User: What is the target?

Advisor: It is a tetratricopeptide repeat protein from Leptospira, or possibly one domain of it. The binder is a 64-residue minibinder.

User: Here are the sequences.

Target: MLSGPLRSETSPKSLLETQAENLLRIAEEAYKDRKFHKSIEEIKSFLILYPFSKSKNRAYEVLKNNYSRLGRPEKVLEISLRQYAEEPTSTLGLNSYFEAGKLYLEIGEEEKAKKVFQSICSQSFSRELAEKASLELSEWEILTGSKSEIQECAEK

Starting design: NGDELVPVSEAVDLLHSLYPKFTKENLKVQVLFYAKANGIIVEDDEMTKDDYIETYKSLKSFLD

Predicted complex (target, then binder):
């Protein structure tokens, strides 16, 4: 009989991450089975019980997928804004903010979408996202025929 | 008024009464995490009343 030294259970973080991964798998299987409300409740539990899990962003993506399947873009937007608030200086956080801008367009909040894209456009730490945001502002002008007061993106 | 200081434990207690399947420690982590993410000042486990109200409403909306 082999017994390793406590199977990584001597590390509270390692134990917590294993528990977090198991809960996330349960939520992912519920999503695949189209049990969207069950999946949502499991993800909410994941996010409260394991707020520092390395899988947290994967959990957010499953949560957004569930709400998208339920036709709840306002909930997807709320989650995208939460992701940005949690990591405002990371590429992942800024990507979530860009997604929020696109969701604002989808739900008809065009002025809020413009403000989001203007904010991303002016941020120098992600040139790629600034260019994507500039494109969205240009497309919005073309599609609506509007003469936008959009501030030109800061060049970096 | 909104500038008075309120212990974070009041928000935690209210959230726990609504979501008893989570421990108060779980919920306190969420209160403090929300505060950090939104630039809310928490000193000596206290925040302004306005910040307390905003934090409570946001977490309740998320968990509902």
């Amino acid at each position: 009989m082999l017994s390793g030294p406590l199977r990584s259970e001597t590390s509270p973080k390692s134990l917590l991450e294993t528990q977090a991964e198991n809960l996330l798998r349960i939520a992912e299987e519920a999503y695949k089975d189209r049990k969207f409300h069950k999946s949502i409740e499991e993800i909410k539990s994941f996010l409260i019980l394991y707020p520092f899990s390395k899988s947290k962003n994967r959990a957010y993506e499953v949560l957004k997928n569930n709400y998208s399947r339920l036709g709840r873009p306002e909930k997807v937007l709320e989650i995208s804004l939460r992701q940005y608030a949690e990591e405002p200086t990371s590429t992942l956080g800024l990507n979530s903010y860009f997604e929020a801008g696109k969701l604002y367009l989808e739900i008809g909040e065009e002025e809020k979408a413009k403000k989001v894209f203007q904010s991303i456009c002016s941020q120098s730490f992600s040139r790629e996202l600034a260019e994507k945001a500039s494109l969205e502002l240009s497309e919005w002008e073309i599609l609506t025929g509007s003469k936008s007061e959009i501030q030109e993106c800061a060049e970096k | 008024n909104g500038d008075e200081l309120v212990p974070v434990s009041e928000a935690v207690d209210l959230l726990h009464s609504l979501y008893p399947k989570f421990t108060k420690e779980n919920l306190k982590v969420q209160v403090l995490f929300y505060a950090k993410a939104n630039g809310i000042i928490v000193e000596d486990d206290e925040m302004t009343k306005d910040d307390y109200i905003e934090t409570y409403k946001s977490l309740k909306s998320f968990l509902d």

Where is the site?

Advisor: It is a mostly helical surface. Target L47, I48 and L49, with loop residues P51 and F52, offer nonpolar side chains, while K44, S45, K75, E78, R82 and E86 offer polar or charged ones. All structures and binding effects here are computed estimates, untested by experiment.

User: What does N26H do to the binder?

Advisor: The predicted effect is negative. Binder N26, in helix 2, only grazes target I48 and L49, and with histidine the model finds no reliable pose. Such light contact does little to explain the loss.

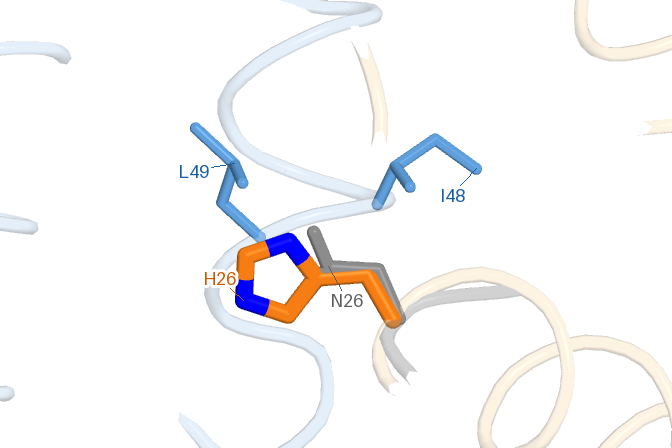
N26H overlaid on the earlier pose near target I48 and L49, with the old side chain gray, the new one orange and target residues blue. Each close-up shows one of several predicted models, with close polar atoms joined by dashes; some don't hold up in repeat predictions, and the text doesn't count them.

User: How about Q30N with Y56L?

Advisor: The pair is disfavored by the calculation. Binder Q30, in helix 2, hydrogen-bonds to the backbone of target L47 and rests against I48, while Y56, in helix 3, has no consistent target contact. The variant's placement is uncertain, and neither substitution can be singled out.

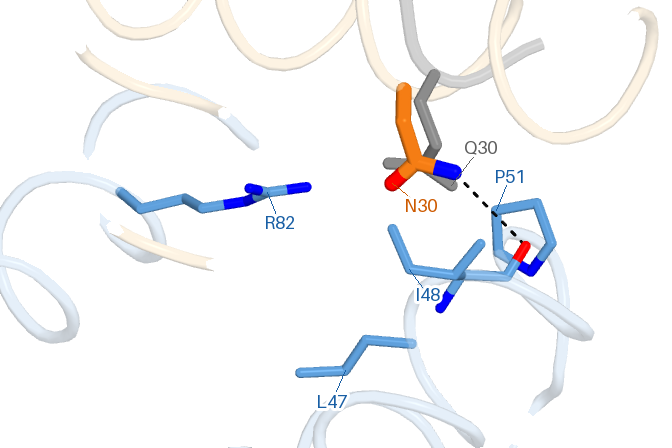
Q30N with target L47, I48, P51 and R82.

User: And Q30L with S58Q?

Advisor: That gives a large predicted loss, with no dependable pose. Leucine cannot make the side-chain hydrogen bond of binder Q30, which may matter, although S58 in helix 3, which has no stable target contact, changes too.

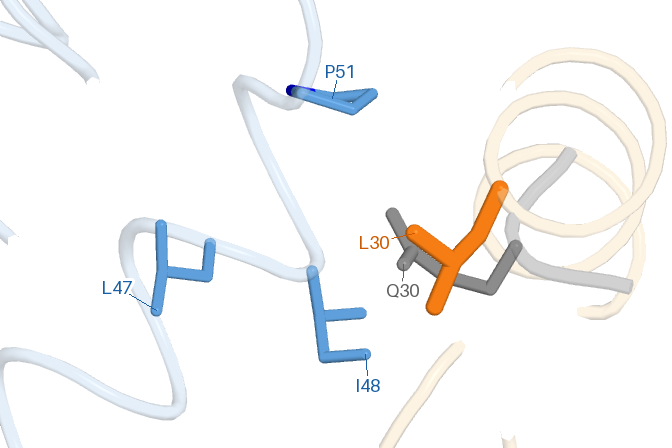
Q30L with target L47, I48 and P51.

User: What about Q30M alone?

Advisor: It is predicted to weaken binding greatly, and the binder has no clear placement. Methionine is about as long as glutamine but lacks the amide, suggesting that bulk against target I48 cannot replace a hydrogen bond to the target backbone.

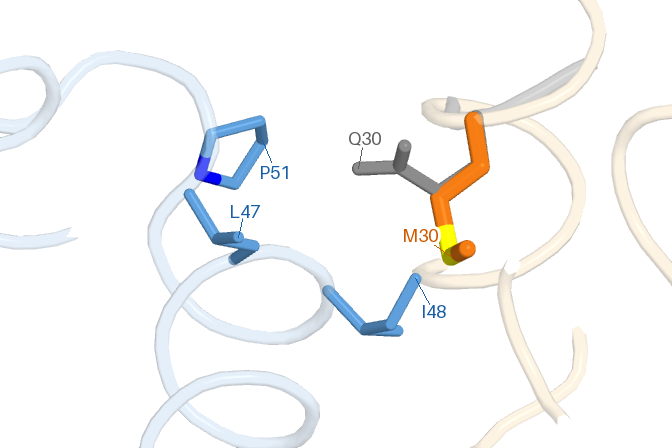
Q30M overlaid on the earlier pose beside target L47, I48 and P51.

User: What happens with F62L?

Advisor: There is a large predicted gain, and this variant becomes the running best. In binder helix 3, F62 lies against target L47, L63 and R82, whereas leucine keeps only the R82 contact. Meanwhile binder S58 gains hydrogen bonds to R82, through both its backbone and its side chain. The smaller residue may let the helix settle where those bonds can form.

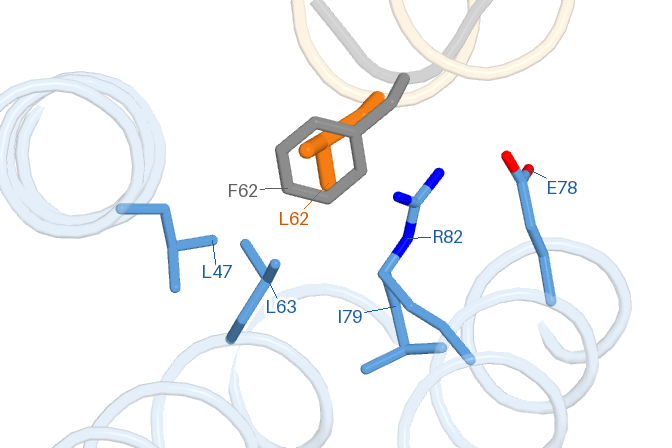
F62L with target L47, L63, E78, I79 and R82.

User: How does L27D fare on that background?

Advisor: The calculation strongly disfavors it and yields no trustworthy pose. Binder L27, in helix 2, makes no lasting target contact, so lost contacts are not the explanation. A charge here might disturb the binder's own packing.

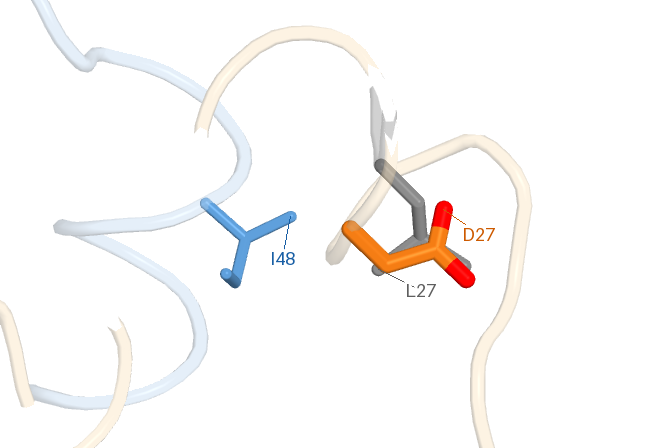
L27D overlaid on the earlier pose near target I48.

User: What about S61P, L62V and L63S together?

Advisor: The predicted effect is strongly negative, and the pose is unresolved. In the running best, binder S61 hydrogen-bonds to target E78 and, through its backbone, to K75. Binder L62 leans on R82, and binder L63 covers I48 while its backbone bonds to K44. Proline could distort helix 3, and the other substitutions shrink nonpolar side chains, so any of them could contribute.

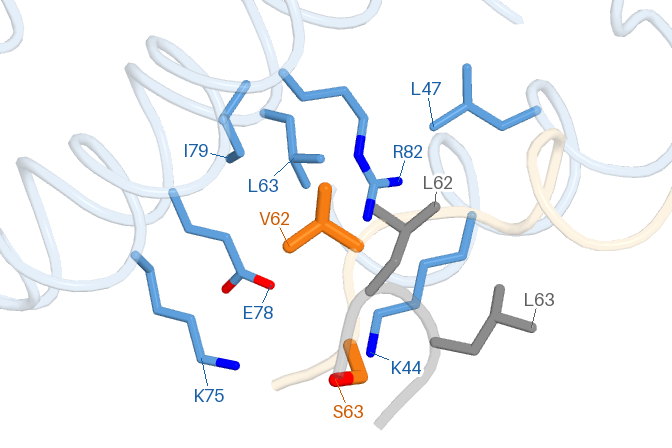
L62V and L63S with target K44, L47, L63, K75, E78, I79 and R82.

User: And Q30N with F33N?

Advisor: This pair is predicted to strengthen binding and is carried forward in the running best. The shorter amide of binder N30 bonds to the backbone of target I48 instead of L47, and still rests on I48. Further along helix 2, N33 keeps the contact F33 has with target F52 but gives up E86. Removing a ring from beside a carboxylate may help, but the credit cannot be divided. Since Q30N also appears in a disfavored pair, its effect may depend on the surrounding sequence.

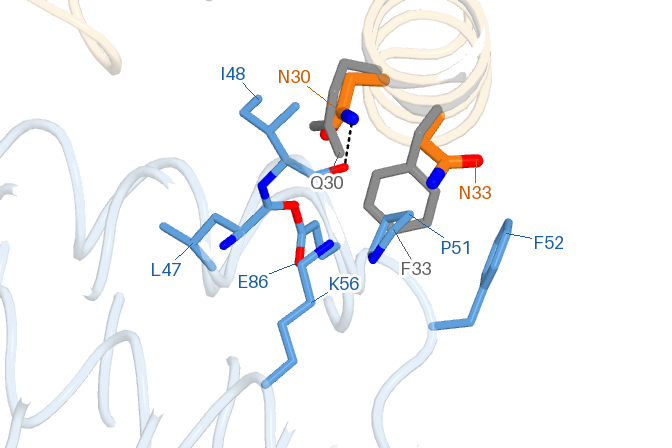
Q30N and F33N with target L47, I48, P51, F52, K56 and E86.

User: What does N30L do from there?

Advisor: It brings a large predicted loss and leaves the pose uncertain. Leucine is close to asparagine in size but cannot bond to the backbone of target I48 through its side chain. Together with Q30M, this points to a need for an amide at binder position 30.

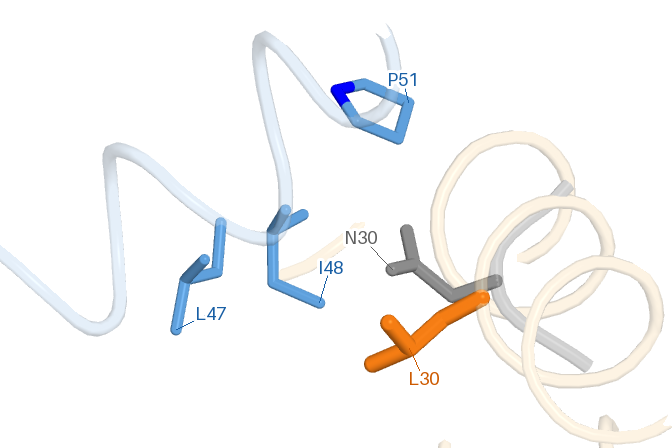
N30L with target L47, I48 and P51.

User: How about K21T with F22V?

Advisor: They are strongly disfavored by the calculation, with no reliable placement. Both positions lie in a binder loop, where K21 hydrogen-bonds to target S45 and F22 spreads over S45, I48 and L49. The shorter side chains may fail to reach, though their effects are not separable.

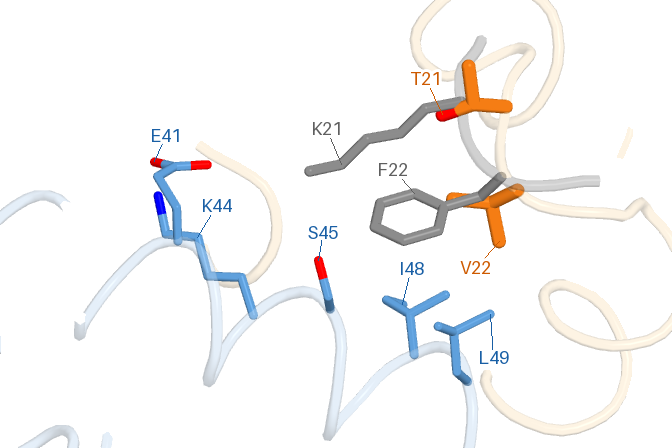
K21T and F22V with target E41, K44, S45, I48 and L49.

User: And F22L with S61F?

Advisor: Binding is predicted to weaken sharply, and no convincing pose emerges. Leucine stays nonpolar but lacks the broad ring that binder F22 lays on target I48 and L49. Phenylalanine at 61 replaces the hydroxyl that bonds to target E78 with bulk among charged residues. Either could be responsible.

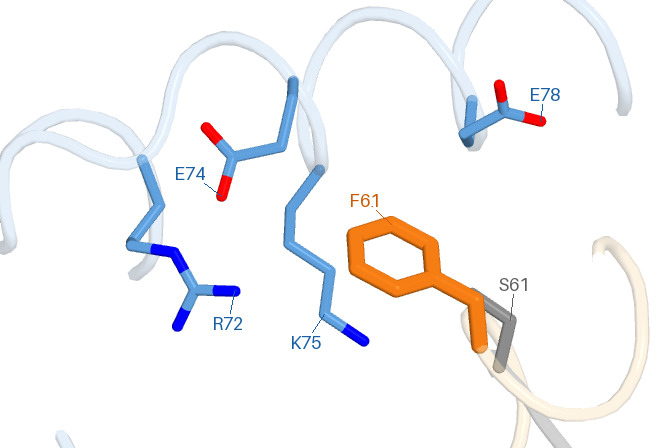
S61F with target R72, E74, K75 and E78.

User: What about F22N, S61A and L62I?

Advisor: The result is a large predicted loss, without a settled pose. Binder position 22 turns polar over a nonpolar patch, 61 loses its hydroxyl for target E78, and 62, beside R82, becomes beta-branched, which suits a helix less well. None is isolated as the cause.

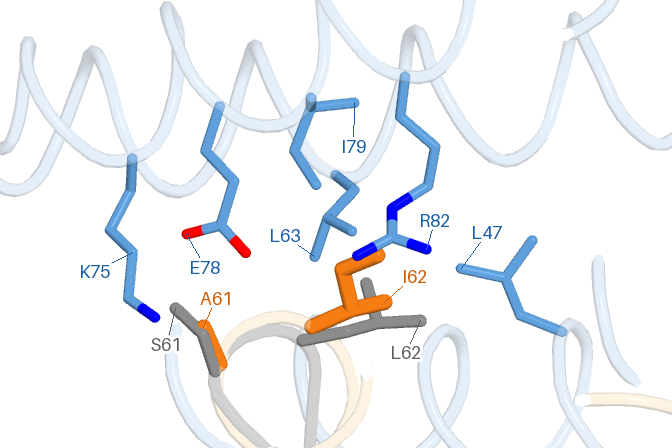
S61A and L62I overlaid on the earlier pose with target L47, L63, K75, E78, I79 and R82.

User: How does F22Y with N38Q compare?

Advisor: The predicted effect is negative. Binder Y22 still lies on target S45 and I48 and adds a hydrogen bond to S45, but loses L49. Position 38, in helix 2, only brushes target A85 with either residue. The new bond may not repay the lost nonpolar contact, though N38Q could also play a part.

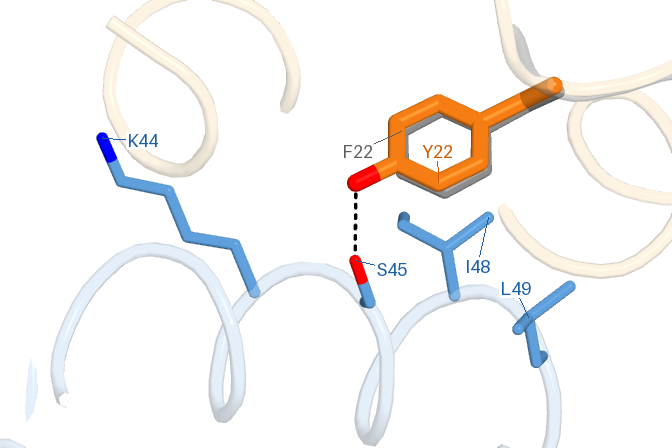
F22Y with target K44, S45, I48 and L49.

User: What does L27N do?

Advisor: It is heavily disfavored by the calculation, and the binder's position becomes uncertain. Binder L27 only skims target I48 in the running best. Since neutral asparagine fares poorly as aspartate does, losing nonpolar character seems a likelier reason than charge alone.

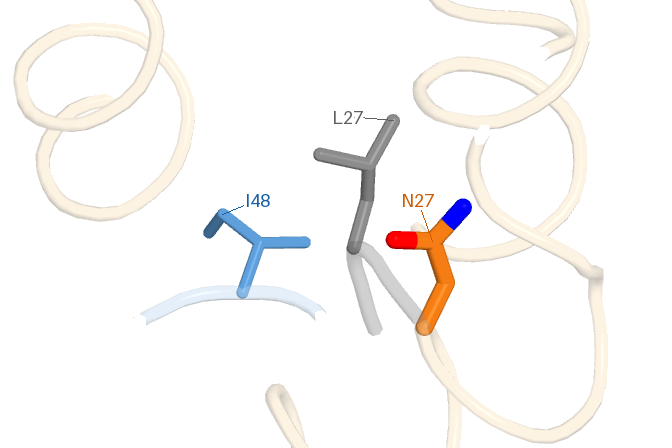
L27N beside target I48.

User: And F22V with D64Q?

Advisor: A large loss is predicted, with no dependable pose. Valine removes the ring that covers target S45, I48 and L49. Binder D64, the terminal residue, bonds to target K44 through its backbone, which glutamine could in principle also do. That casts suspicion on F22V without isolating it.

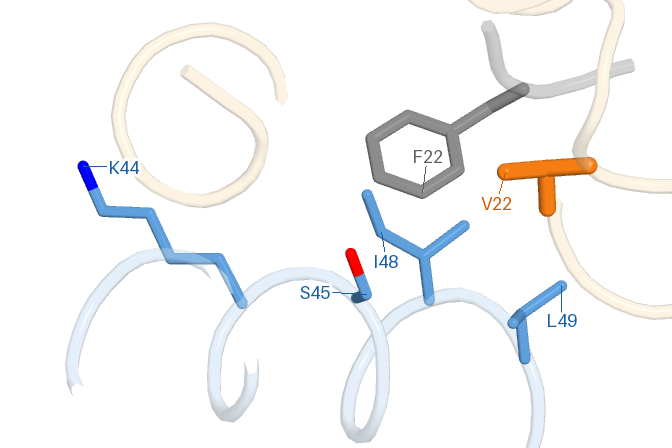
F22V with target K44, S45, I48 and L49.

User: What about L27F, Y56F and D64S?

Advisor: The combination is favored by the calculation and becomes the running best. Binder F27 sits against target I48, which leucine only skims. F56, like the tyrosine, has no consistent target contact, and S64 keeps the backbone bond to target K44. Fuller coverage of I48 is a plausible reason and fits the other variants at 27, but the substitutions share the credit.

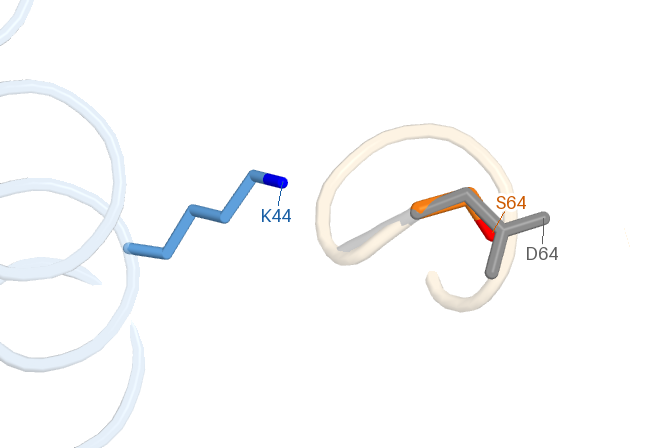
D64S beside target K44.

User: Which design comes out best overall?

Advisor: That last variant, which carries L27F, Q30N, F33N, Y56F, F62L and D64S. It shows a large predicted gain over the start, and its interface is modeled with confidence.

Final design: NGDELVPVSEAVDLLHSLYPKFTKENFKVNVLNYAKANGIIVEDDEMTKDDYIETFKSLKSLLS

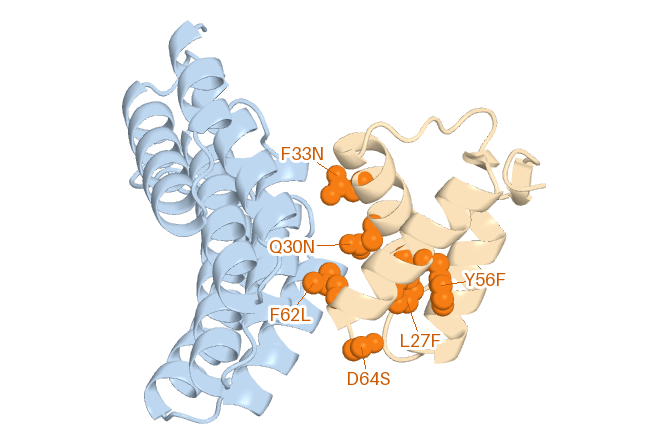
The final complex, with the target pale blue, the binder pale orange and side chains that differ from the start as orange spheres.

User: So what does this target want from a binder?

Advisor: The predictions favor surrounding target I48 with nonpolar side chains, here binder F22, F27 and L63, with F22 also reaching L49. They favor an amide at binder position 30 that bonds to the target backbone. Binder V29 and N33 meet target F52, so that contact does not appear to need a ring.

Along helix 3, they favor leucine over phenylalanine at 62, where it touches target L47 and R82 in the final model. Small hydroxyl side chains fit the charged surface, with binder S58 bonding to R82 and S61 to E78. Binder K21 bonds to target S45, while the binder backbone engages K75 from 61 and K44 from 63 and 64.

The calculations argue against histidine at binder position 26, aspartate or asparagine at 27, and leucine or methionine at 30. Every variant replacing binder F22 or S61 is also disfavored, though always alongside other substitutions, so keeping them is the cautious reading.